# An antibody Fv against the ribosomal silencing factor RsfS

The starting design was an antibody Fv set against a strand-rich face of RsfS from Bacillota and the loops and helices bordering it.

Target: MEKILDLILEAVDNKHGKDTVHIALTDAFTDHFIITTGNSPAQTQAIADEVERVMGKENIYVEQREGYREGSWILLDFGNIILHVFLPEQRQYYSLEKLWQ

Starting design: VH: DVQLQESGPSLVKPSQTLSLTCSVTGDSSNIPGWSWIRKFPGNRLEYMGYVFLDRLRRYNPSLKSRISITRDTSKNQYYLDLNSVTTEDTATYYCANGNLDYWGQGTLVTVSA VL: DIVLTQSPATLSVTPGNSVSLSCRASQSVSNKLHWYQQKSHESPRLLIKAASERISGIPSRFSGSGSGTDFTLSINSVETEDFGMYFCQQSYNGRVTFGGGTKLEIK

Folding the sequences together gives this model.
């Protein structure tokens, strides 16, 4: 698990994701959120693409993908890990981090 | 404090769609996800699925071709649609939050000709 | 699919005695195992989360233990209001499943 989380964080960093956070969830519907920011829809898509590529090498495939086409909030559902890739305005509006303080 | 209330028909015919509403009242601003669960005769519980901020929907694989969970944010309501029901879908249906610590009272739905 | 097997299916106990309810998972769920009580005509009530964390307002006679595949709910000195159904539920890997339940009834 920790190795998989590190691979995702590295992939996000390789595509220049900003303000990246990891939240471990104890009693939610999933185990981990990774939340990051891209400055454009092209960059949010590039971040998502790189994470899927790296996870695919580990034989981990996305169960659901939301928001990819618009690129303002991309959600990749890997089951026990959910990646959120936001544009800055959407990141601030939803403020997912605050839900698990 | 948050309260959930299920509503909808108590009797549905086979092959039709079962449609239920979960109405949420109280302060739900910190609750991002909502679930549907059912309890069959004989006390077996089955998790049906959930919706997270109208962005992510995750369904029990045994139901995924028949189930839809949707949201109306303006009414603070969540909906369950279950297509092509059979008598085996007779159960008490509950809505709950994602952590399953707030539950509605449940509504019995009987599927019978 | 993670299957949760609860035993016994029915447990008869005289009030004042202590009991233990078992939940076994078909594969490890880490500590992502939760316990519920459901009395007649009521909705399920969360008692214990994350294997051992008692929910606020739940009496201290309820406790949970275990990790991985073997979990136990213990009730010290059962009271008459404790009779009903008890379910375990796991949330590991984002897939929620429930055990078949244990009925706790008066002896």
């Amino acid at each position: 698990m920790e190795k998989i989380l590190d691979l995702i964080l590295e992939a996000v960093d390789n595509k220049h994701g900003k303000d990246t956070v990891h939240i471990a969830l104890t009693d939610a519907f999933t185990d981990h959120f990774i939340i990051t920011t891209g400055n454009s829809p092209a960059q949010t898509q590039a971040i998502a693409d790189e994470v899927e590529r790296v996870m695919g090498k580990e034989n981990i495939y996305v169960e659901q993908r939301e928001g990819y086409r618009e690129g303002s909030w991309i959600l990749l559902d890997f089951g026990n890990i959910i990646l959120h890739v936001f544009l800055p305005e959407q990141r601030q509006y939803y403020s997912l981090e605050k839900l698990w303080q | 404090d948050v309260q959930l209330q299920e509503s909808g028909p108590s009797l549905v015919k086979p092959s039709q769609t079962l449609s239920l509403t979960c109405s949420v009242t109280g302060d739900s601003s910190n609750i991002p996800g909502w679930s549907w669960i059912r309890k069959f005769p004989g006390n077996r519980l089955e998790y049906m699925g959930y919706v997270f901020l109208d962005r992510l929907r995750r369904y029990n694989p045994s139901l995924k071709s028949r189930i839809s969970i949707t949201r109306d944010t303006s009414k603070n309501q969540y909906y369950l649609d279950l297509n092509s029901v059979t008598t085996e879908d007779t159960a008490t249906y509950y809505c709950a939050n994602g952590n399953l610590d707030y539950w509605g009272q449940g509504t019995l739905v009987t599927v019978s000709a | 699919d993670i299957v949760l097997t609860q035993s016994p299916a029915t447990l008869s106990v005289t009030p004042g005695n202590s009991v233990s309810l078992s939940c076994r998972a078909s594969q490890s769920v880490s500590n992502k195992l939760h316990w519920y009580q459901q009395k007649s005509h009521e909705s399920p009530r969360l008692l214990i989360k994350a294997a051992s964390e008692r929910i606020s307002g739940i009496p201290s006679r309820f406790s949970g233990s275990g990790s991985g595949t073997d979990f136990t709910l213990s009730i010290n000195s059962v009271e008459t209001e404790d009779f009903g159904m008890y379910f375990c539920q796991q949330s590991y890997n984002g897939r929620v499943t429930f055990g078949g339940g244990t009925k706790l009834e008066i002896k």

Numbering is sequential along each chain; HC and LC mark the antibody's heavy and light chains, and residues without a prefix belong to the target. All structures and binding effects here were computed, and none has been tested experimentally.

CDR-H2 made most of the initial contacts. HC Phe52 sat among Phe29, Phe33, Trp73, His84, Leu96 and Trp100, while HC Arg55 and HC Leu56 lay across the strands and HC Arg58 formed a salt bridge with Asp77. HC Pro32 met Leu99 and Trp100, and the light chain reached Leu25, Asp31 and Asn80. Each trial was compared with the parent sequence, meaning the best design up to that point.

## The strands and their flanking loops

The first trial, HC Y50M + HC R55F + LC N93M, ranked worse. The methionines preserved the contacts with Phe29 and Asn80, respectively. HC Arg55 had stretched along Glu66, Trp73 and Leu75, whereas phenylalanine reached only Trp73, which may account for the decline.

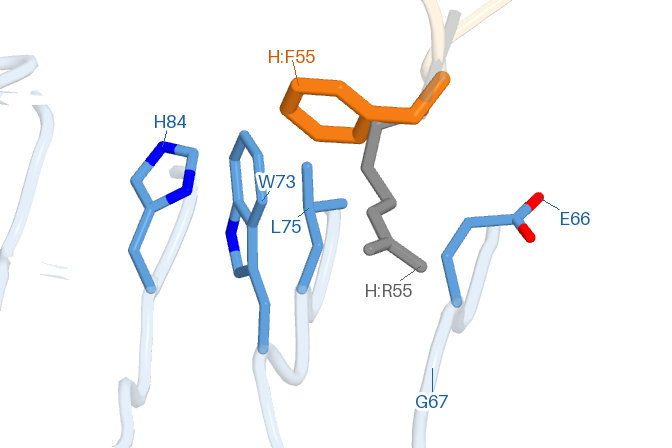
HC R55F near Glu66, Trp73 and Leu75, with the old side chain in gray, the new one in orange and target residues in blue. In every panel, a dashed line is a polar contact in that particular model; a bond that most other predictions lack is treated as absent in the text.

LC K49Y + LC Y92R + LC N93R was predicted to diminish binding. Neither residue at LC 49 engaged the target steadily, LC Arg92 only grazed Asp31, and LC Arg93 rested against Asn80 as asparagine had. The added charges found no salt bridges, but the contacts offer no clear explanation.

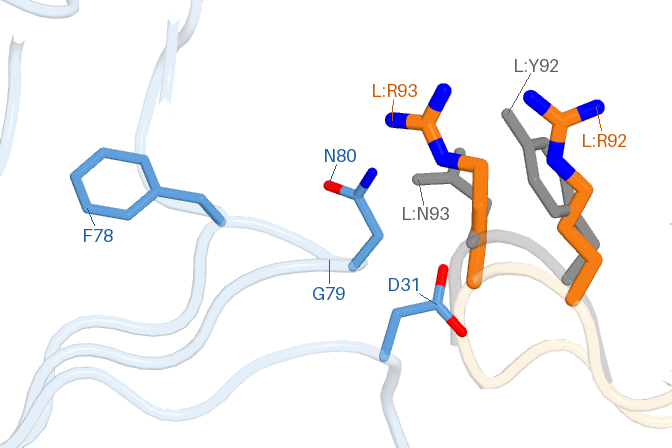
LC N93R and LC Y92R beside Asp31 and Asn80.

## The helical edge and Asp27

HC P32W + HC L53M + LC S91Y ranked better and became the parent sequence. HC Trp32 kept Trp100 and exchanged Leu99 for Phe29, while HC Met53 extended beyond Trp73 to Leu96 and Leu99. LC Tyr91 lay against Asp27 and hydrogen-bonded to it, where serine had hardly reached the target. Fuller hydrophobic coverage and the new polar contact plausibly outweighed the loss of LC Lys32's bond to the Leu25 backbone, though the individual shares are unknown.

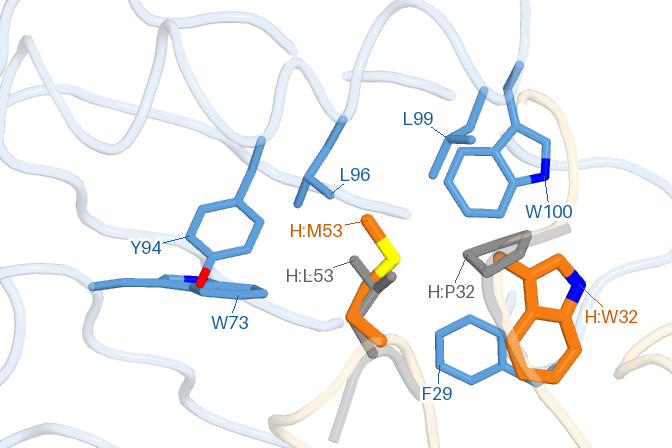
HC L53M and HC P32W among Phe29, Trp73, Leu96, Leu99 and Trp100.

For HC L56Y + HC R58Y + LC E53R, the predicted effect was negative. HC Tyr56 added hydrogen bonds to Gln64 and Asp77, and LC Arg53 paired with Asp27. However, HC Tyr58 lost arginine's links to Asp77 and the Gly79 backbone, and LC Tyr91 lost its hydrogen bond. The new polar contacts apparently could not replace the old.

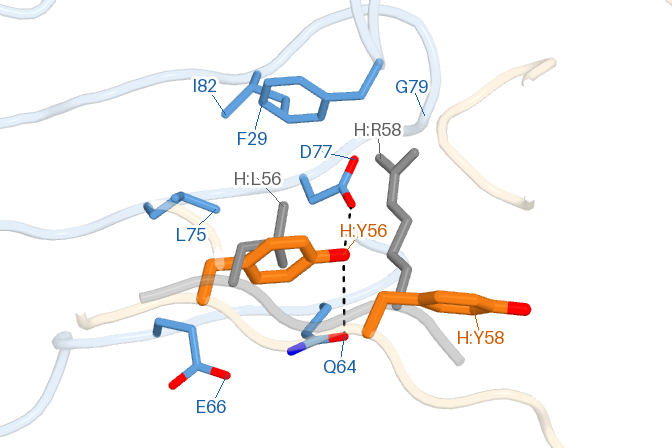
HC L56Y and HC R58Y near Gln64, Asp77 and Gly79.

HC W32M + LC A50H + LC N93H ranked worse, even though the histidines gained hydrogen bonds to Asp27 and Asn80, respectively. HC Met32 kept Trp100 but traded Phe29 for Leu99, so losing the broad indole between aromatic partners may have been the cost.

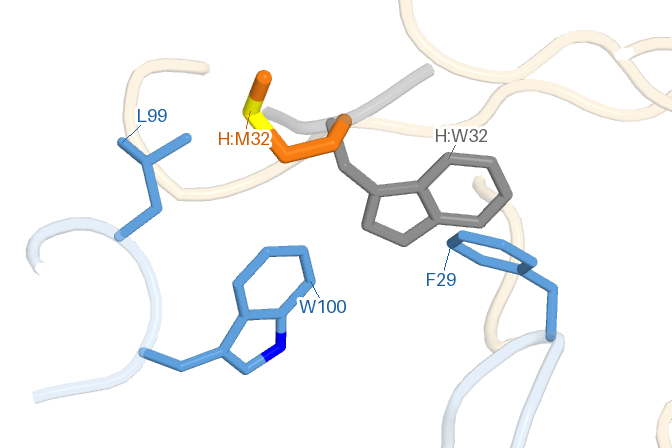
HC W32M beside Phe29, Leu99 and Trp100.

## The aromatic patch and the Gly79 loop

The predicted effect of HC F52I + LC K32R + LC K49Y was strongly negative, and the complex could not be modeled reliably. In the parent sequence, HC Phe52 had filled the aromatic patch, LC Lys49 had paired with Asp27, and LC Lys32 had been marginal. Isoleucine may fit the patch poorly, but there were no dependable contacts to check.

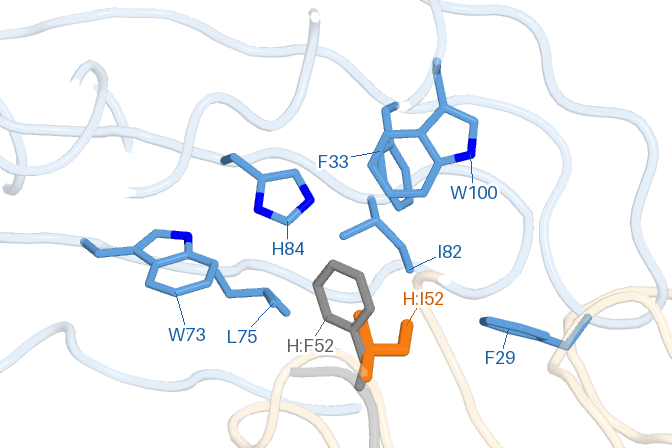
HC F52I amid Phe29, Phe33, Trp73 and His84.

HC Y50F + LC N93V + LC G94K was predicted to boost binding, and all three substitutions were carried forward. HC Phe50 held Phe29 without the hydroxyl, and LC Val93 gave up only glancing contacts. Where glycine had offered little, LC Lys94 ran along Gly79 to a salt bridge with Glu63; LC Lys32 also paired with Asp27. Better charge matching on this acidic surface is a likely explanation.

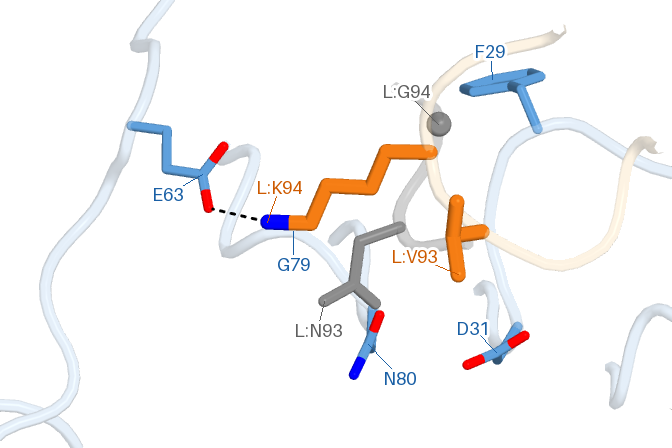
LC G94K and LC N93V near Glu63, Gly79 and Asn80.

HC F52L + HC R57S + LC Y91N ranked far worse. Of phenylalanine's many partners, HC Leu52 retained only Phe33, suggesting that it underfilled the patch. HC Ser57 preserved the backbone hydrogen bond to Gln64, while LC Asn91 bonded to the Asp27 backbone and shifted its packing to Ala28.

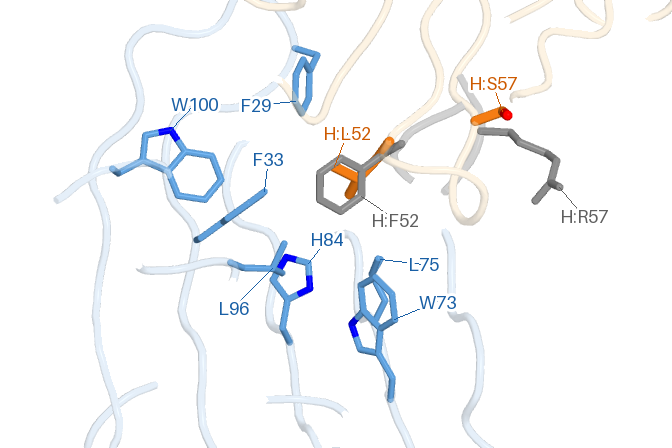
HC F52L and HC R57S, with target residues including Phe33, Trp73 and Trp100.

## Leu75 and the acidic rim

HC N30S + HC L56A + LC Y91S was predicted to diminish binding sharply. HC 30 remained peripheral. HC Leu56 had covered Phe29, Gln64, Leu75 and Asp77, but alanine reached only Leu75, and LC Ser91 let go of Asp27. Both truncations probably left surface uncovered.

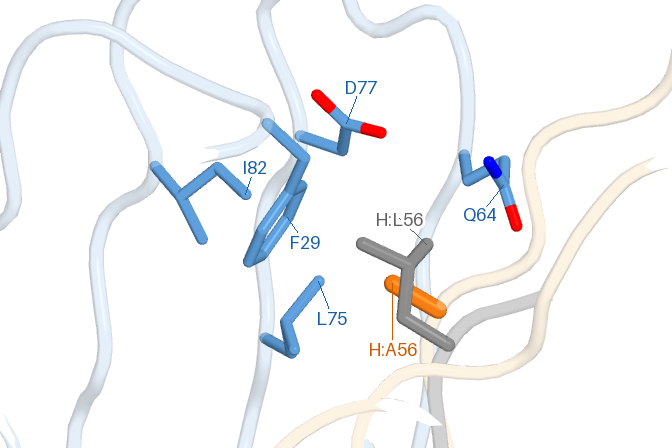
HC L56A near Phe29, Gln64, Leu75 and Asp77.

HC F50S + LC Y91V + LC K94R ranked worse. LC Arg94 maintained the Glu63 salt bridge, but HC Ser50 lost Phe29 and LC Val91 lost Asp27. HC Phe52 also slipped from Phe33, Trp73 and Leu75, hinting that the surrounding rings help seat it.

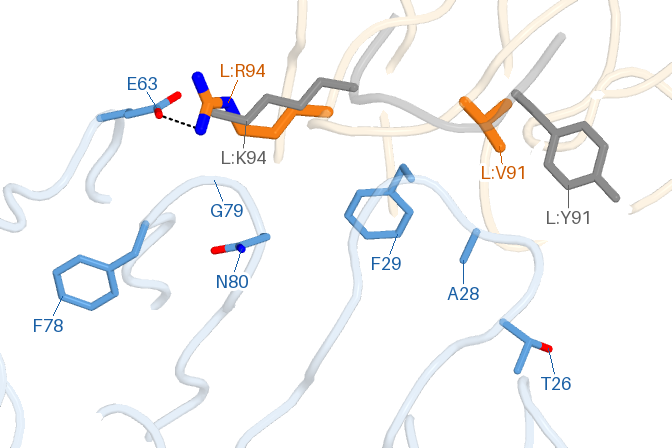
LC K94R and LC Y91V near Ala28, Glu63 and Gly79.

HC R55K + HC L56I + HC N99H had a large negative predicted effect. HC Lys55 kept arginine's partners, HC Ile56 exchanged Gln64 for Ile82, and HC His99 reached Trp100. These modest shifts explain little, although LC Tyr91 and LC Lys32 both lost their polar bonds to Asp27.

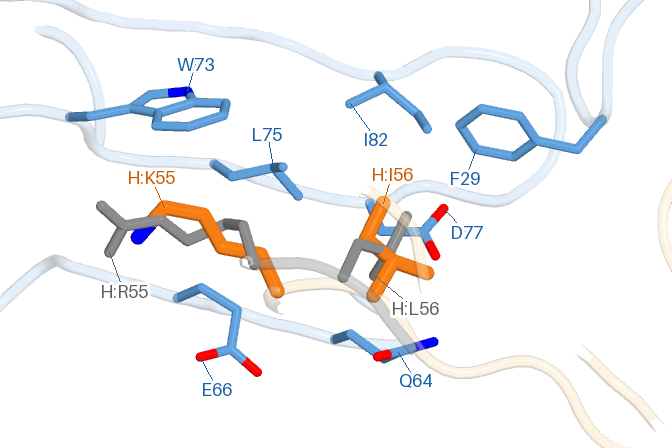
HC L56I and HC R55K over Glu66, Trp73, Leu75 and Ile82.

HC N30D + HC D54N + HC R58D ranked much worse. The first two positions had made only faint contact. HC Asp58 lost arginine's salt bridge with Asp77 and its hydrogen bonds to the Phe29 and Gly79 backbones. It probably added repulsion too, which a new pairing of LC Lys94 with Asp77 did not appear to offset.

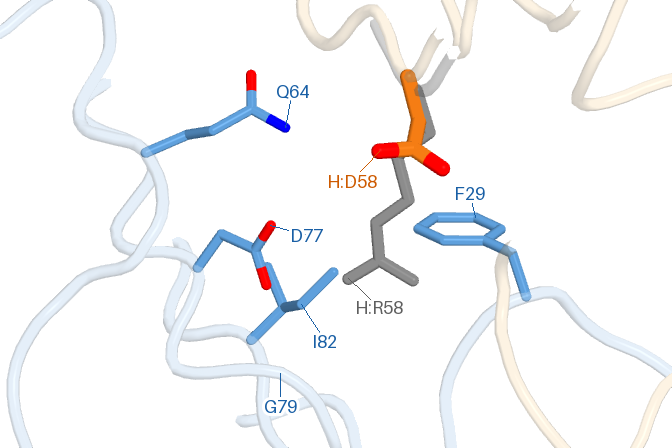
HC R58D near Phe29, Asp77 and Gly79.

## Around Trp73

HC I31L + HC F52N + HC R55L was predicted to diminish binding severely and yielded no trustworthy placement. HC Ile31 had only brushed Leu99, whereas the other two residues had both contacted Trp73 and Leu75. A small polar asparagine would be expected to suit the aromatic patch badly.

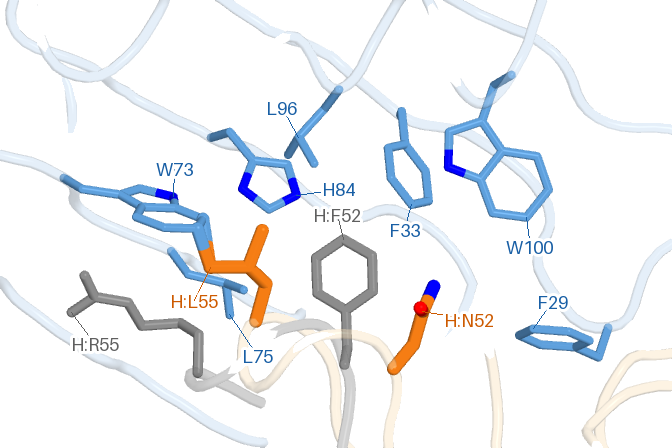
HC F52N and HC R55L around Phe33, Trp73 and Leu75.

HC W32F + HC R55I + HC R57S ranked far worse, although each replacement kept its predecessor's partners. The change appeared at HC Phe52, which lost Leu75, His84 and Leu96. The shapes of nearby side chains may therefore matter to how that ring sits.

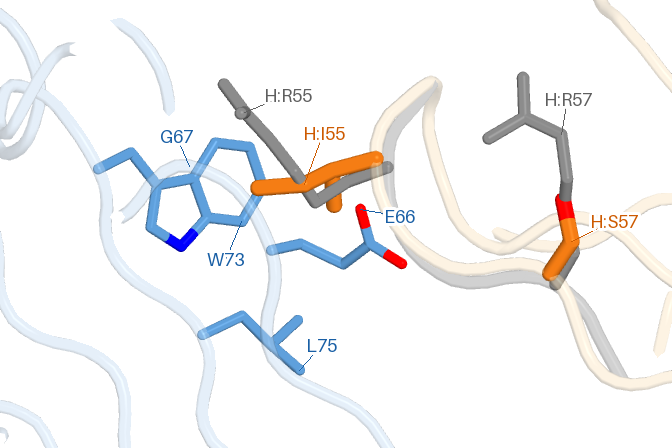
HC R55I and HC R57S, with Glu66, Trp73 and Leu75.

With HC F50I + HC R55F + HC L56D, the predicted effect was strongly negative and the binding geometry uncertain. The substitutions removed a ring from Phe29 and a positive charge from beside Glu66. They also put a carboxylate where leucine had met Leu75 and Asp77, presumably a poor match for both.

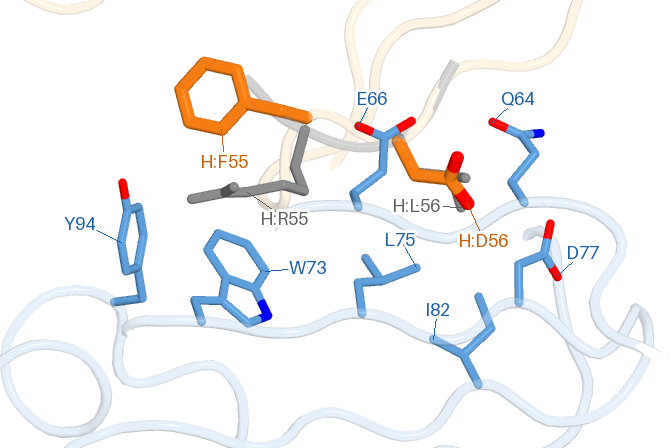
HC L56D and HC R55F near Glu66, Leu75 and Asp77, with the variant overlaid on the earlier design's pose.

HC F52L + HC R55E + LC K94P also ranked far worse, with no credible arrangement of the complex. Besides shrinking the central side chain, it reversed the charge next to Glu66 and removed the lysine paired with Glu63. Any of these could have contributed.

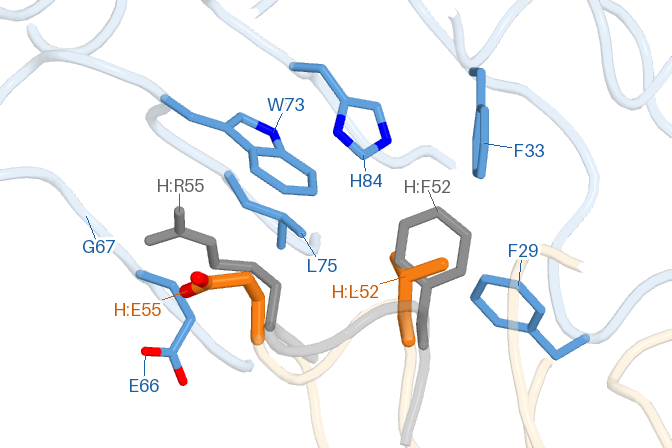
HC F52L and HC R55E near Phe33, Glu66 and Trp73.

## Asp77 and its neighbors

HC R58W + LC Y91F + LC K94G was predicted to diminish binding. Neither HC Trp58 nor LC Gly94 made lasting contact, so their links to Asp77 and Glu63 disappeared. LC Phe91, lacking the hydroxyl, met Ala28 instead of Asp27. Salt bridges gained by LC Lys32 and LC Lys49 seemingly fell short of compensating.

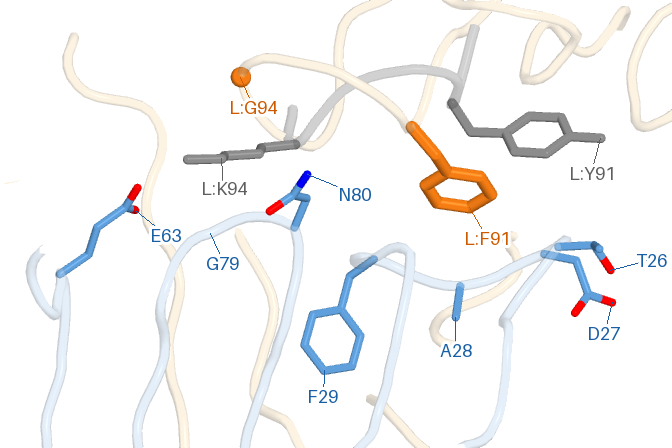
LC Y91F and LC K94G near Asp27, Ala28 and Glu63.

HC D54Y + HC R57Y + HC R58Y ranked much worse. HC Tyr54 gained contact with Tyr94, but HC Tyr57 lost the backbone hydrogen bond to Gln64 and HC Tyr58 disengaged from the target. Aromatic bulk again seemed a poor replacement for arginine's polar bonds.

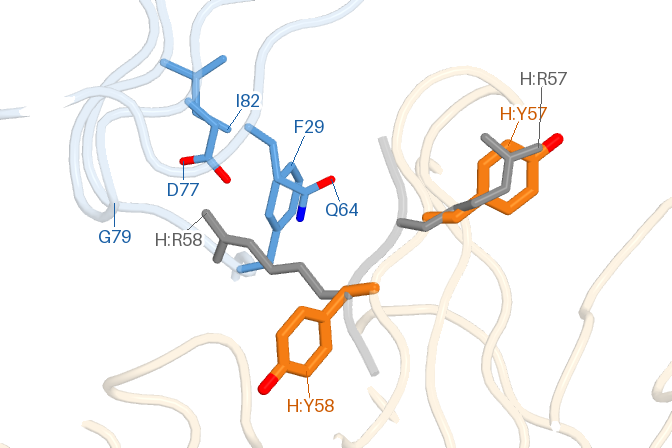
HC R58Y and HC R57Y near Gln64, Asp77 and Gly79.

## What RsfS wants from a binder

The best design came from the seventh trial and ranked better than the start, with a confidently predicted interface. It carried HC P32W + HC Y50F + HC L53M + LC S91Y + LC N93V + LC G94K.

Final design: VH: DVQLQESGPSLVKPSQTLSLTCSVTGDSSNIWGWSWIRKFPGNRLEYMGFVFMDRLRRYNPSLKSRISITRDTSKNQYYLDLNSVTTEDTATYYCANGNLDYWGQGTLVTVSA VL: DIVLTQSPATLSVTPGNSVSLSCRASQSVSNKLHWYQQKSHESPRLLIKAASERISGIPSRFSGSGSGTDFTLSINSVETEDFGMYFCQQYYVKRVTFGGGTKLEIK

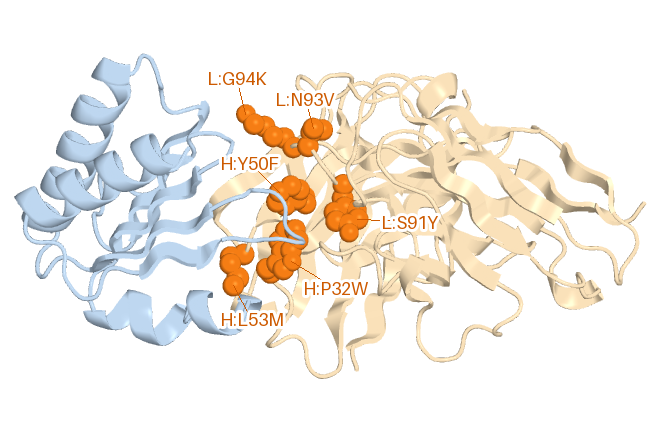
The final complex, with the target in pale blue, the binder in pale orange and side chains that differ from the start as orange spheres.

Because substitutions always came in groups, the preferences at individual positions are inferences. The predictions favor a hydrophobic center, with phenylalanine at HC 52 in the aromatic patch and rings at HC 32 and HC 50 against Phe29. Methionine at HC 53 reaches Trp73 and Leu99, and leucine at HC 56 covers Leu75.

Around that center, they favor positive charges and hydrogen-bond donors facing the acidic rim: HC Arg58 at Asp77, HC Arg55 alongside Glu66 and Trp73, LC Lys94 at Glu63, and LC Tyr91 and LC Lys32 at Asp27. HC 57 contributes through its backbone bond to Gln64. The predictions argue against shrinking the central side chains, placing acids at HC 55, 56 or 58, and trading the arginines for bulky rings, even when new contacts appear elsewhere.